Client: The target is the 1,2-phenylacetyl-CoA epoxidase subunit PaaD from Acetobacteraceae.

Target sequence: MNDANDQSTSSELINRARALLEAISDPELPMLSIADLGILRDIRPYQGGVEVLMLPTYPGCPALDMIALEINAALTAAGIFPVKITMVTTFTWTTDLMSSDALHKLSAAGIAPPERNKPVVCPKCLSPSVEEINPFGATACRAIWRCTSCGEGFDRFRCH

Starting minibinder: QAYRQGLSTEEILRRMLLASVAYTEAHGKRDVAEFTDPREFEAFARYFSREFGLPLKEARYFLRVLAKYGITFELMRRIANN

Structure prediction before any mutation:
Amino acid sequence: MNDANDQSTSSELINRARALLEAISDPELPMLSIADLGILRDIRPYQGGVEVLMLPTYPGCPALDMIALEINAALTAAGIFPVKITMVTTFTWTTDLMSSDALHKLSAAGIAPPERNKPVVCPKCLSPSVEEINPFGATACRAIWRCTSCGEGFDRFRCH
Amino acid sequence: QAYRQGLSTEEILRRMLLASVAYTEAHGKRDVAEFTDPREFEAFARYFSREFGLPLKEARYFLRVLAKYGITFELMRRIANN
């Protein structure tokens, strides 16, 4: 077997897989890709296909099963199989793993982003006069807030 | 508590894929992507939600994935057995 040909073929497989997977959006945060969230950790060769390592944003996240289904479908439809999906257990997801693009996309969608060492501001009017109404919104990663300056309700991104 | 309908068991996934094939064929279509009328798609999603006890959101997502990637009957079987 030719070493250069094998390395090129394996590298091309991984690059193809990565491009397909980076296009996948989070079903609960459709403005963000799984790469934006930092939940797509690695793609490795596996028995002629690939192994995909994923990091859940919190234990038992139901969106993770839906993302795993889409990963399997996208790769298999592109002729990449078998597909093994492995959950990373060696470290815990944090908001520091999100891309800066992710934070911008959240703001553009009216969701206050999780920013360290910065006050929460209204995504509509930018006022810091805001209050948390309910830490548990529609999903585990959204809290319900209100701007007391402009009166708008908004979600703030927060994973427990 | 680490279970979800899309990947909870191989048997459930197989049944979901086979039901999708049967419903699609019963409506004279070749794949899920041909359900371009939103009302027909919603009817499919509601049937699927009832048949498998899924939240409607998850049923829609499953069907959207099948439509998005053009999953054929042969590929559905391959995914179910992966």
């Amino acid at each position: 077997m030719n070493d250069a040909n094998d390395q090129s073929t394996s590298s091309e497989l991984i690059n193809r897989a990565r491009a397909l997977l980076e296009a996948i959006s989070d079903p609960e945060l459709p403005m963000l890709s799984i790469a934006d969230l930092g939940i797509l950790r690695d793609i490795r060769p596996y028995q002629g296909g690939v192994e995909v390592l994923m990091l859940p944003t919190y234990p038992g996240c139901p969106a993770l099963d839906m993302i795993a289904l889409e990963i399997n479908a996208a790769l298999t439809a592109a002729g990449i199989f078998p597909v093994k999906i492995t959950m990373v257990t060696t470290f815990t997801w944090t908001t520091d793993l999100m891309s800066s693009d992710a934070l911008h996309k959240l703001s553009a969608a009216g969701i206050a982003p999780p920013e360290r060492n910065k006050p929460v501001v209204c995504p509509k009017c930018l006022s810091p006069s805001v209050e948390e109404i309910n830490p548990f919104g529609a999903t585990a990663c959204r809290a319900i807030w209100r701007c007391t300056s402009c009166g708008e309700g908004f979600d703030r991104f927060r994973c427990h | 508590q680490a279970y979800r309908q899309g990947l909870s068991t191989e048997e459930i996934l197989r049944r979901m894929l086979l039901a999708s094939v049967a419903y699609t064929e019963a409506h004279g279509k070749r794949d899920v992507a041909e359900f371009t009328d939103p009302r027909e798609f919603e009817a499919f999603a509601r049937y699927f939600s009832r048949e498998f006890g899924l939240p409607l959101k998850e049923a829609r997502y499953f069907l959207r994935v099948l439509a998005k990637y053009g999953i054929t009957f042969e590929l559905m079987r391959r995914i179910a057995n992966n």

Consultant: The structures and binding effects here are plausible, but all are computed rather than measured.

Client: What do the binder substitutions F62M and R78E do?

Consultant: The design ranks about the same as the start, which remains the baseline. In helix 3, M62 keeps phenylalanine's contact with target L69 and adds D65 and M66. In helix 4, E78 largely loses arginine's packing against target F81.

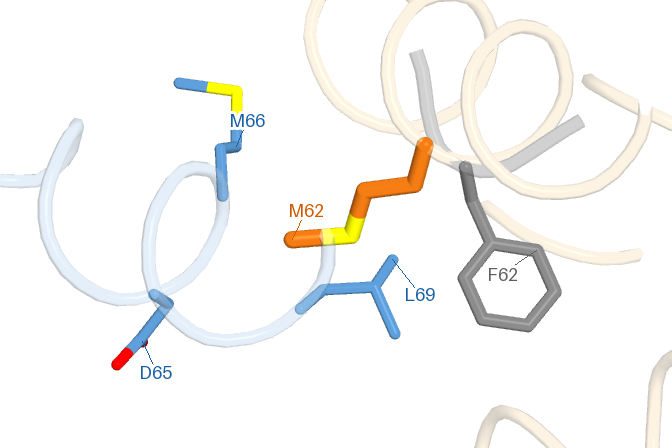
F62M is shown with target D65, M66 and L69, with the old side chain gray, the new orange and target residues blue. Throughout, dashed lines are the polar contacts of just the one model drawn; some don't hold up in repeat predictions, and the text doesn't count them.

Client: What about Q1E and Q5R, in the N-terminal loop?

Consultant: Predicted affinity is essentially unchanged. Neither position holds a lasting contact with the target, before or after.

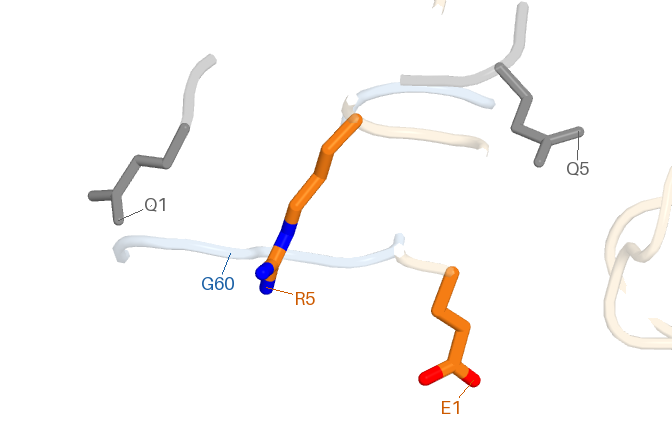
Q1E and Q5R appear with target G60, the old binder overlaid on the new pose.

Client: And Q1S with R4A?

Consultant: Again the rank holds level. Position 1 stays off the target, and alanine removes only R4's glancing contact with target P62.

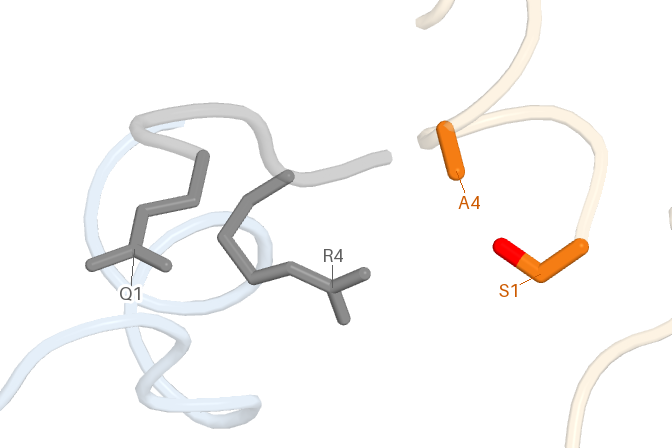
Q1S and R4A are shown, with no target residue near enough to draw.

Client: How do Y69I and I79V fare?

Consultant: They rank far worse. In the baseline, Y69 hydrogen-bonds to target E70 and lies against E70, A73 and A74, while binder I79 meets target T76. Smaller side chains may cover that helix poorly, but the variant cannot be placed reliably, so its contacts are unknown.

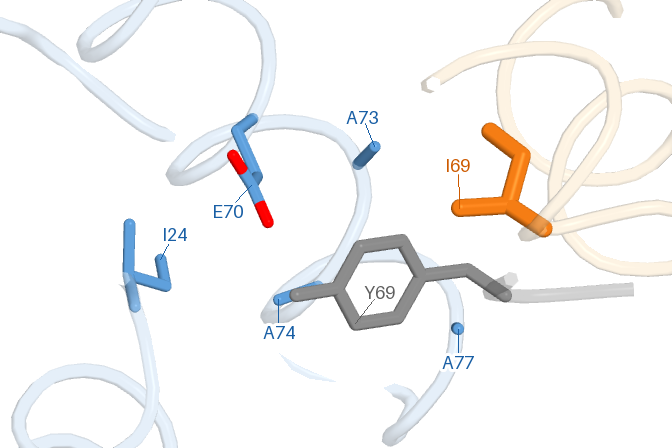
Y69I is shown with target I24, E70, A73, A74 and A77.

Client: What happens with I12F and E58Y?

Consultant: Predicted affinity is much higher, and this becomes the baseline. In helix 3, E58 only grazes target M66, whereas Y58 fits against target P27, E28, P62, A63 and M66 and hydrogen-bonds to E28. A ring probably suits this largely nonpolar patch better than a carboxylate near another acid. F12 merely brushes target D65, though its share cannot be separated. Elsewhere, binder Y3 and T9 gain hydrogen bonds to D65, while binder K68 and Y69 lose their hold on target E70.

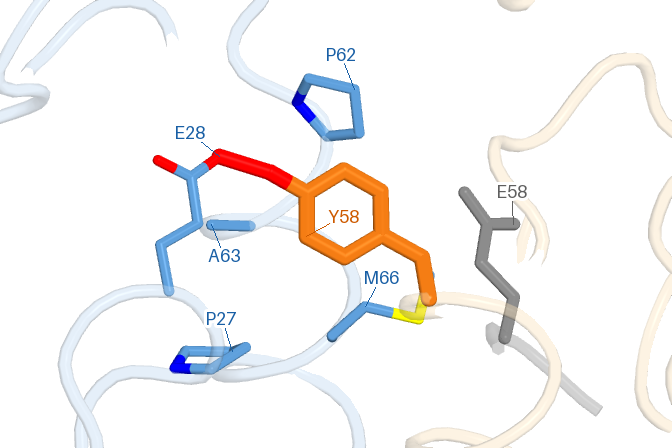
E58Y is shown with target P27, E28, P62, A63 and M66.

Client: From there, what about Y58H and L75S?

Consultant: That design ranks lower. H58 keeps the hydrogen bond to target E28 but loses P27. In helix 4, serine gives up L75's packing against target N72, A73 and T76. Either loss of nonpolar contact could be responsible.

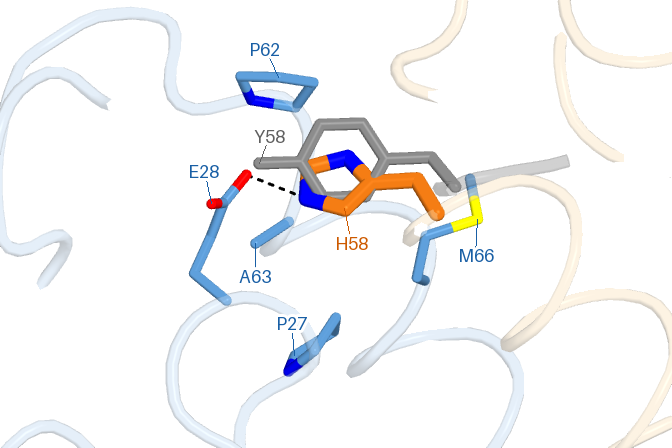
Y58H appears with target P27, E28, P62, A63 and M66.

Client: And R4M with T9Y?

Consultant: The pair is expected to reduce affinity. In this baseline, R4 forms a salt bridge with target D65, and T9, in helix 1, hydrogen-bonds to it. M4 disengages, and Y9 rests against target D65 and A68 without that bond. The aspartate seems to need its polar partners.

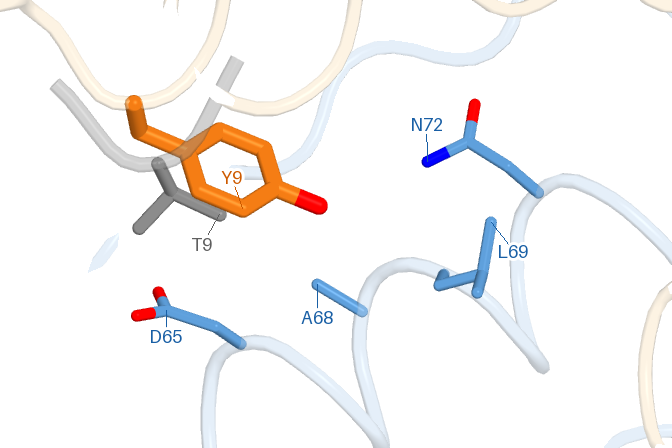
T9Y is shown with target D65, A68, L69 and N72.

Client: How about Y58M and R78L?

Consultant: The rank hardly moves, so the baseline stays. M58 covers the same patch as tyrosine without bonding to target E28, suggesting that filling the site matters more than the hydrogen bond. L78 drops arginine's contacts with target T76 and F81, at no evident net cost.

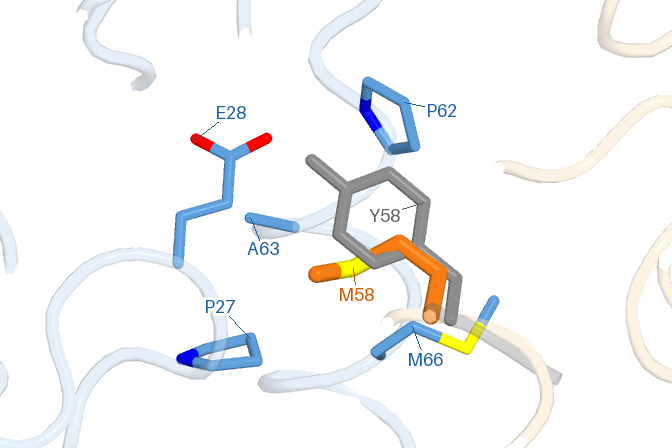
Y58M appears with target P27, E28, P62, A63 and M66.

Client: What do D31A and K68G do?

Consultant: They rank higher, and both join the baseline. Loop position 31 stays off the target, and glycine removes K68's faint contact with target E70. Nearby, binder Y69 regains its hydrogen bond and packing with E70, and binder I71 meets target A73. Removing lysine may let the tyrosine settle, but neither substitution is tested alone.

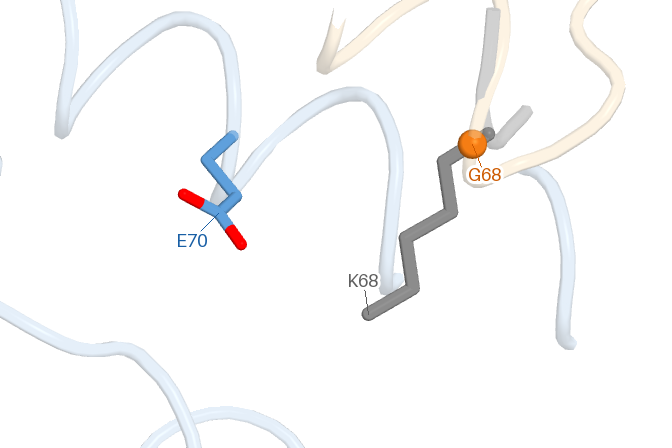
K68G is shown with target E70.

Client: And T9L with L17Y, both in helix 1?

Consultant: Predicted affinity is much lower. L9 trades threonine's hydrogen bond to target D65, and its contact with target M87, for packing against A68, L69 and N72. Y17 loses leucine's light touch on target L69. As with T9Y, a larger side chain apparently fails to replace the polar link, though L17Y may contribute.

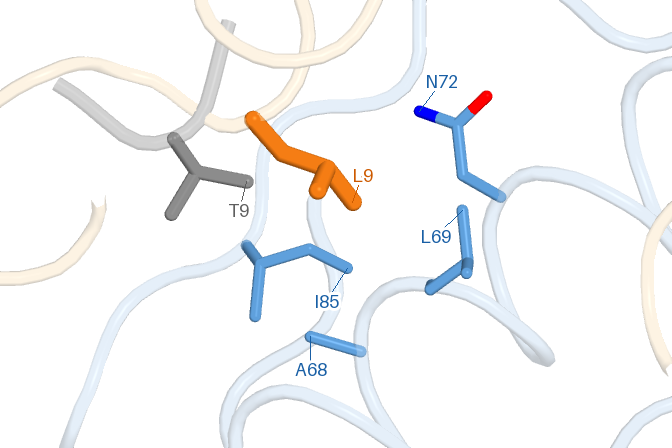
T9L appears with target A68, L69, N72 and I85, the old binder overlaid on the new pose.

Client: What about Y3L and N82Y, at the binder's two ends?

Consultant: This design ranks worse. L3 loses tyrosine's packing against target P62 and its hydrogen bond to D65. Y82 lies against target F81 and P82 but lacks asparagine's bond to the V83 backbone. Either missing bond could matter.

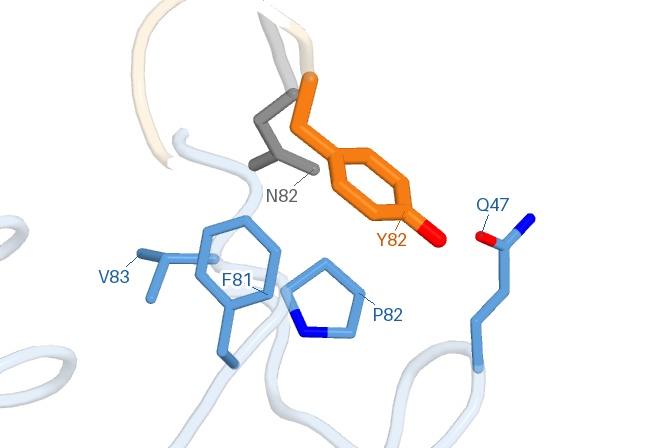
N82Y is shown with target Q47, F81, P82 and V83.

Client: How do R4G and F62Y compare?

Consultant: They rank below the baseline. Y62 keeps its contacts with target M66 and L69 and adds a hydrogen bond to the M66 backbone. However, target D65 loses both its salt bridge with binder R4 and its bond with binder Y3, which plausibly outweighs that gain.

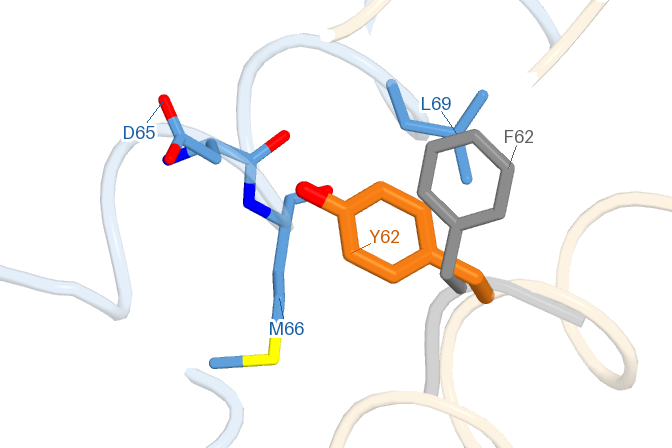
F62Y appears with target D65, M66 and L69.

Client: And R4S with V65A?

Consultant: Together they are expected to reduce affinity. Serine cannot keep the salt bridge to target D65. In helix 3, V65 sits against target L69 and E70, whereas alanine scarcely reaches L69, probably leaving a gap.

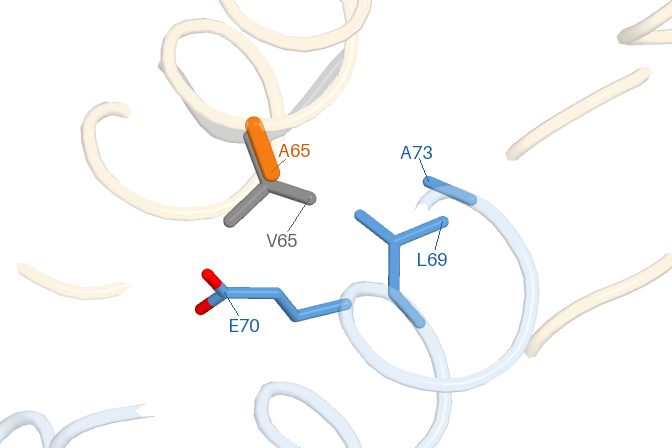
V65A is shown with target L69, E70 and A73.

Client: What happens with K57S and Y69M?

Consultant: The design ranks far lower. S57 loses lysine's salt bridge to target E28. M69 still covers target A73 and A74 but lacks tyrosine's hydrogen bond and packing with E70. Helix 3 thus lets go of acidic partners at both ends of its contact surface, a likely cause of the drop.

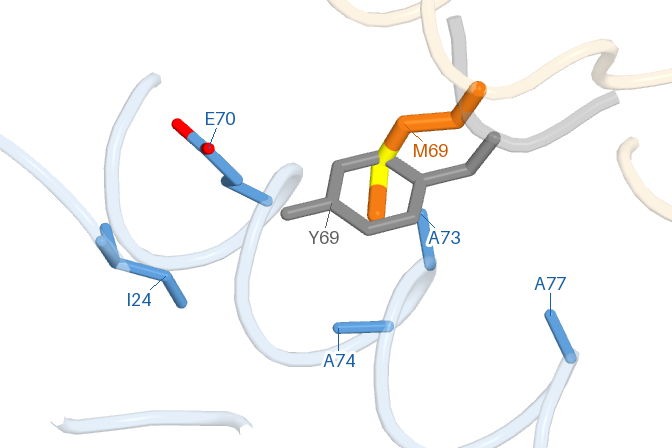
Y69M appears with target I24, E70, A73, A74 and A77.

Client: What about M16L and N82Q?

Consultant: Predicted affinity is similar, and the baseline stands. Position 16 gives up only a marginal contact with target M66. Q82 preserves the backbone bond to target V83 and adds a bond to N72, so either amide seems to serve.

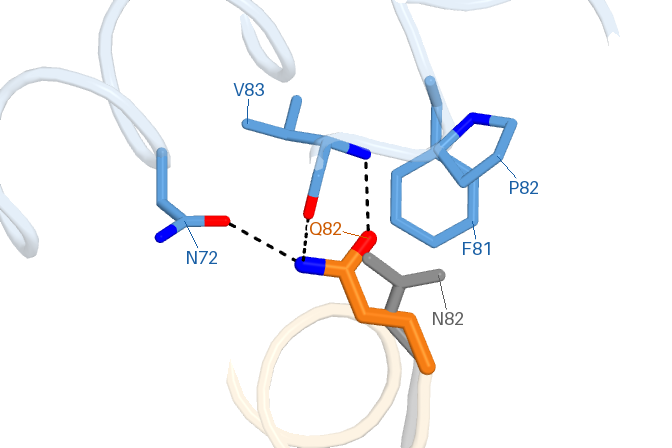
N82Q is shown with target N72, F81, P82 and V83.

Client: And L13S with K57I?

Consultant: These are expected to reduce affinity sharply. In helix 1, L13 nestles against target A68 and L69, while serine only skims D65. I57, like S57, forfeits the salt bridge to target E28. Lost hydrophobic packing and lost charge pairing may both count.

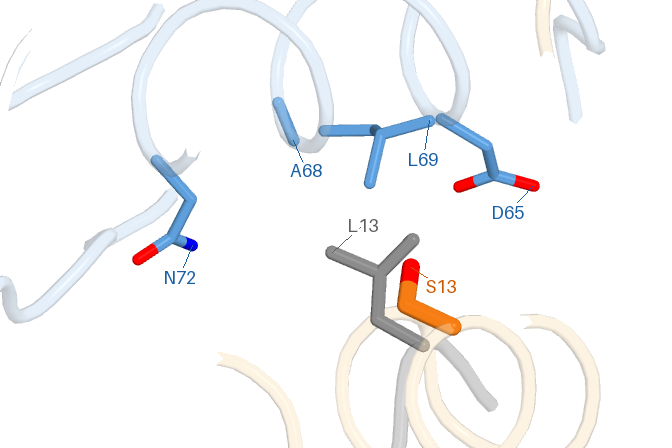
L13S appears with target D65, A68, L69 and N72.

Client: How do Y3H and V65R fare?

Consultant: They rank worse. H3 keeps the hydrogen bond to target D65 but loses P62. R65 gains a salt bridge to target E70 but gives up valine's packing against L69, and binder Y58 and Y61 both leave target M66. Binder T9 also loses its bond to D65. The new charge pair apparently cannot repay those losses.

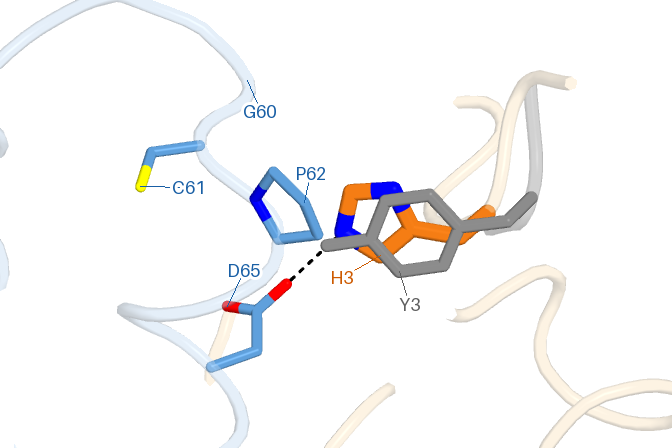
Y3H is shown with target G60, C61, P62 and D65.

Client: Which design ranks best overall?

Consultant: The one carrying I12F, D31A, E58Y and K68G. It ranks far better than the start, and its interface is predicted with confidence.

Its sequence: QAYRQGLSTEEFLRRMLLASVAYTEAHGKRAVAEFTDPREFEAFARYFSREFGLPLKYARYFLRVLAGYGITFELMRRIANN

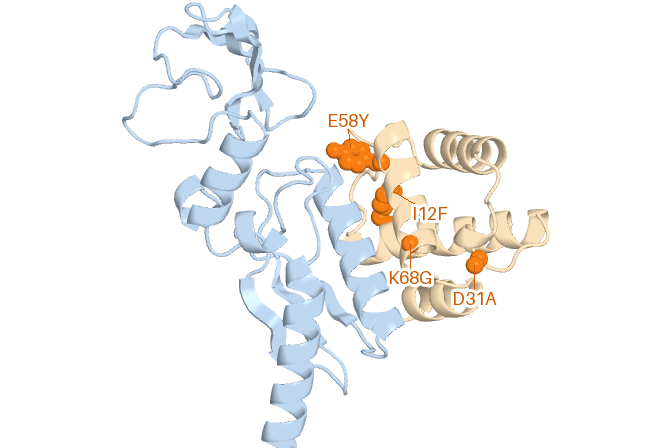
The final complex shows the target in pale blue and the binder in pale orange, with side chains that differ from the start as orange spheres.

Client: So what does this target want from a binder?

Consultant: Since substitutions come in pairs, individual roles are inferences. The predictions favor a helix 3 with a bulky, largely nonpolar residue at 58, tyrosine or methionine, against the patch around target P62, A63 and M66. Binder Y61, F62 and V65, with L13 from helix 1, extend that cover over target M66 and L69.

Around this core, they favor partners for the target's acids: binder K57 for E28, binder Y69 for E70, and binder Y3, R4 and T9 for D65. An amide at binder position 82 suits the backbone of target V83.

The predictions disfavor designs that shrink binder L13, V65 or L75, put a charge at 65 or an acid at 58, enlarge T9, or replace K57 or Y69. Binder positions 1, 5, 16 and 78 appear tolerant of the substitutions tried.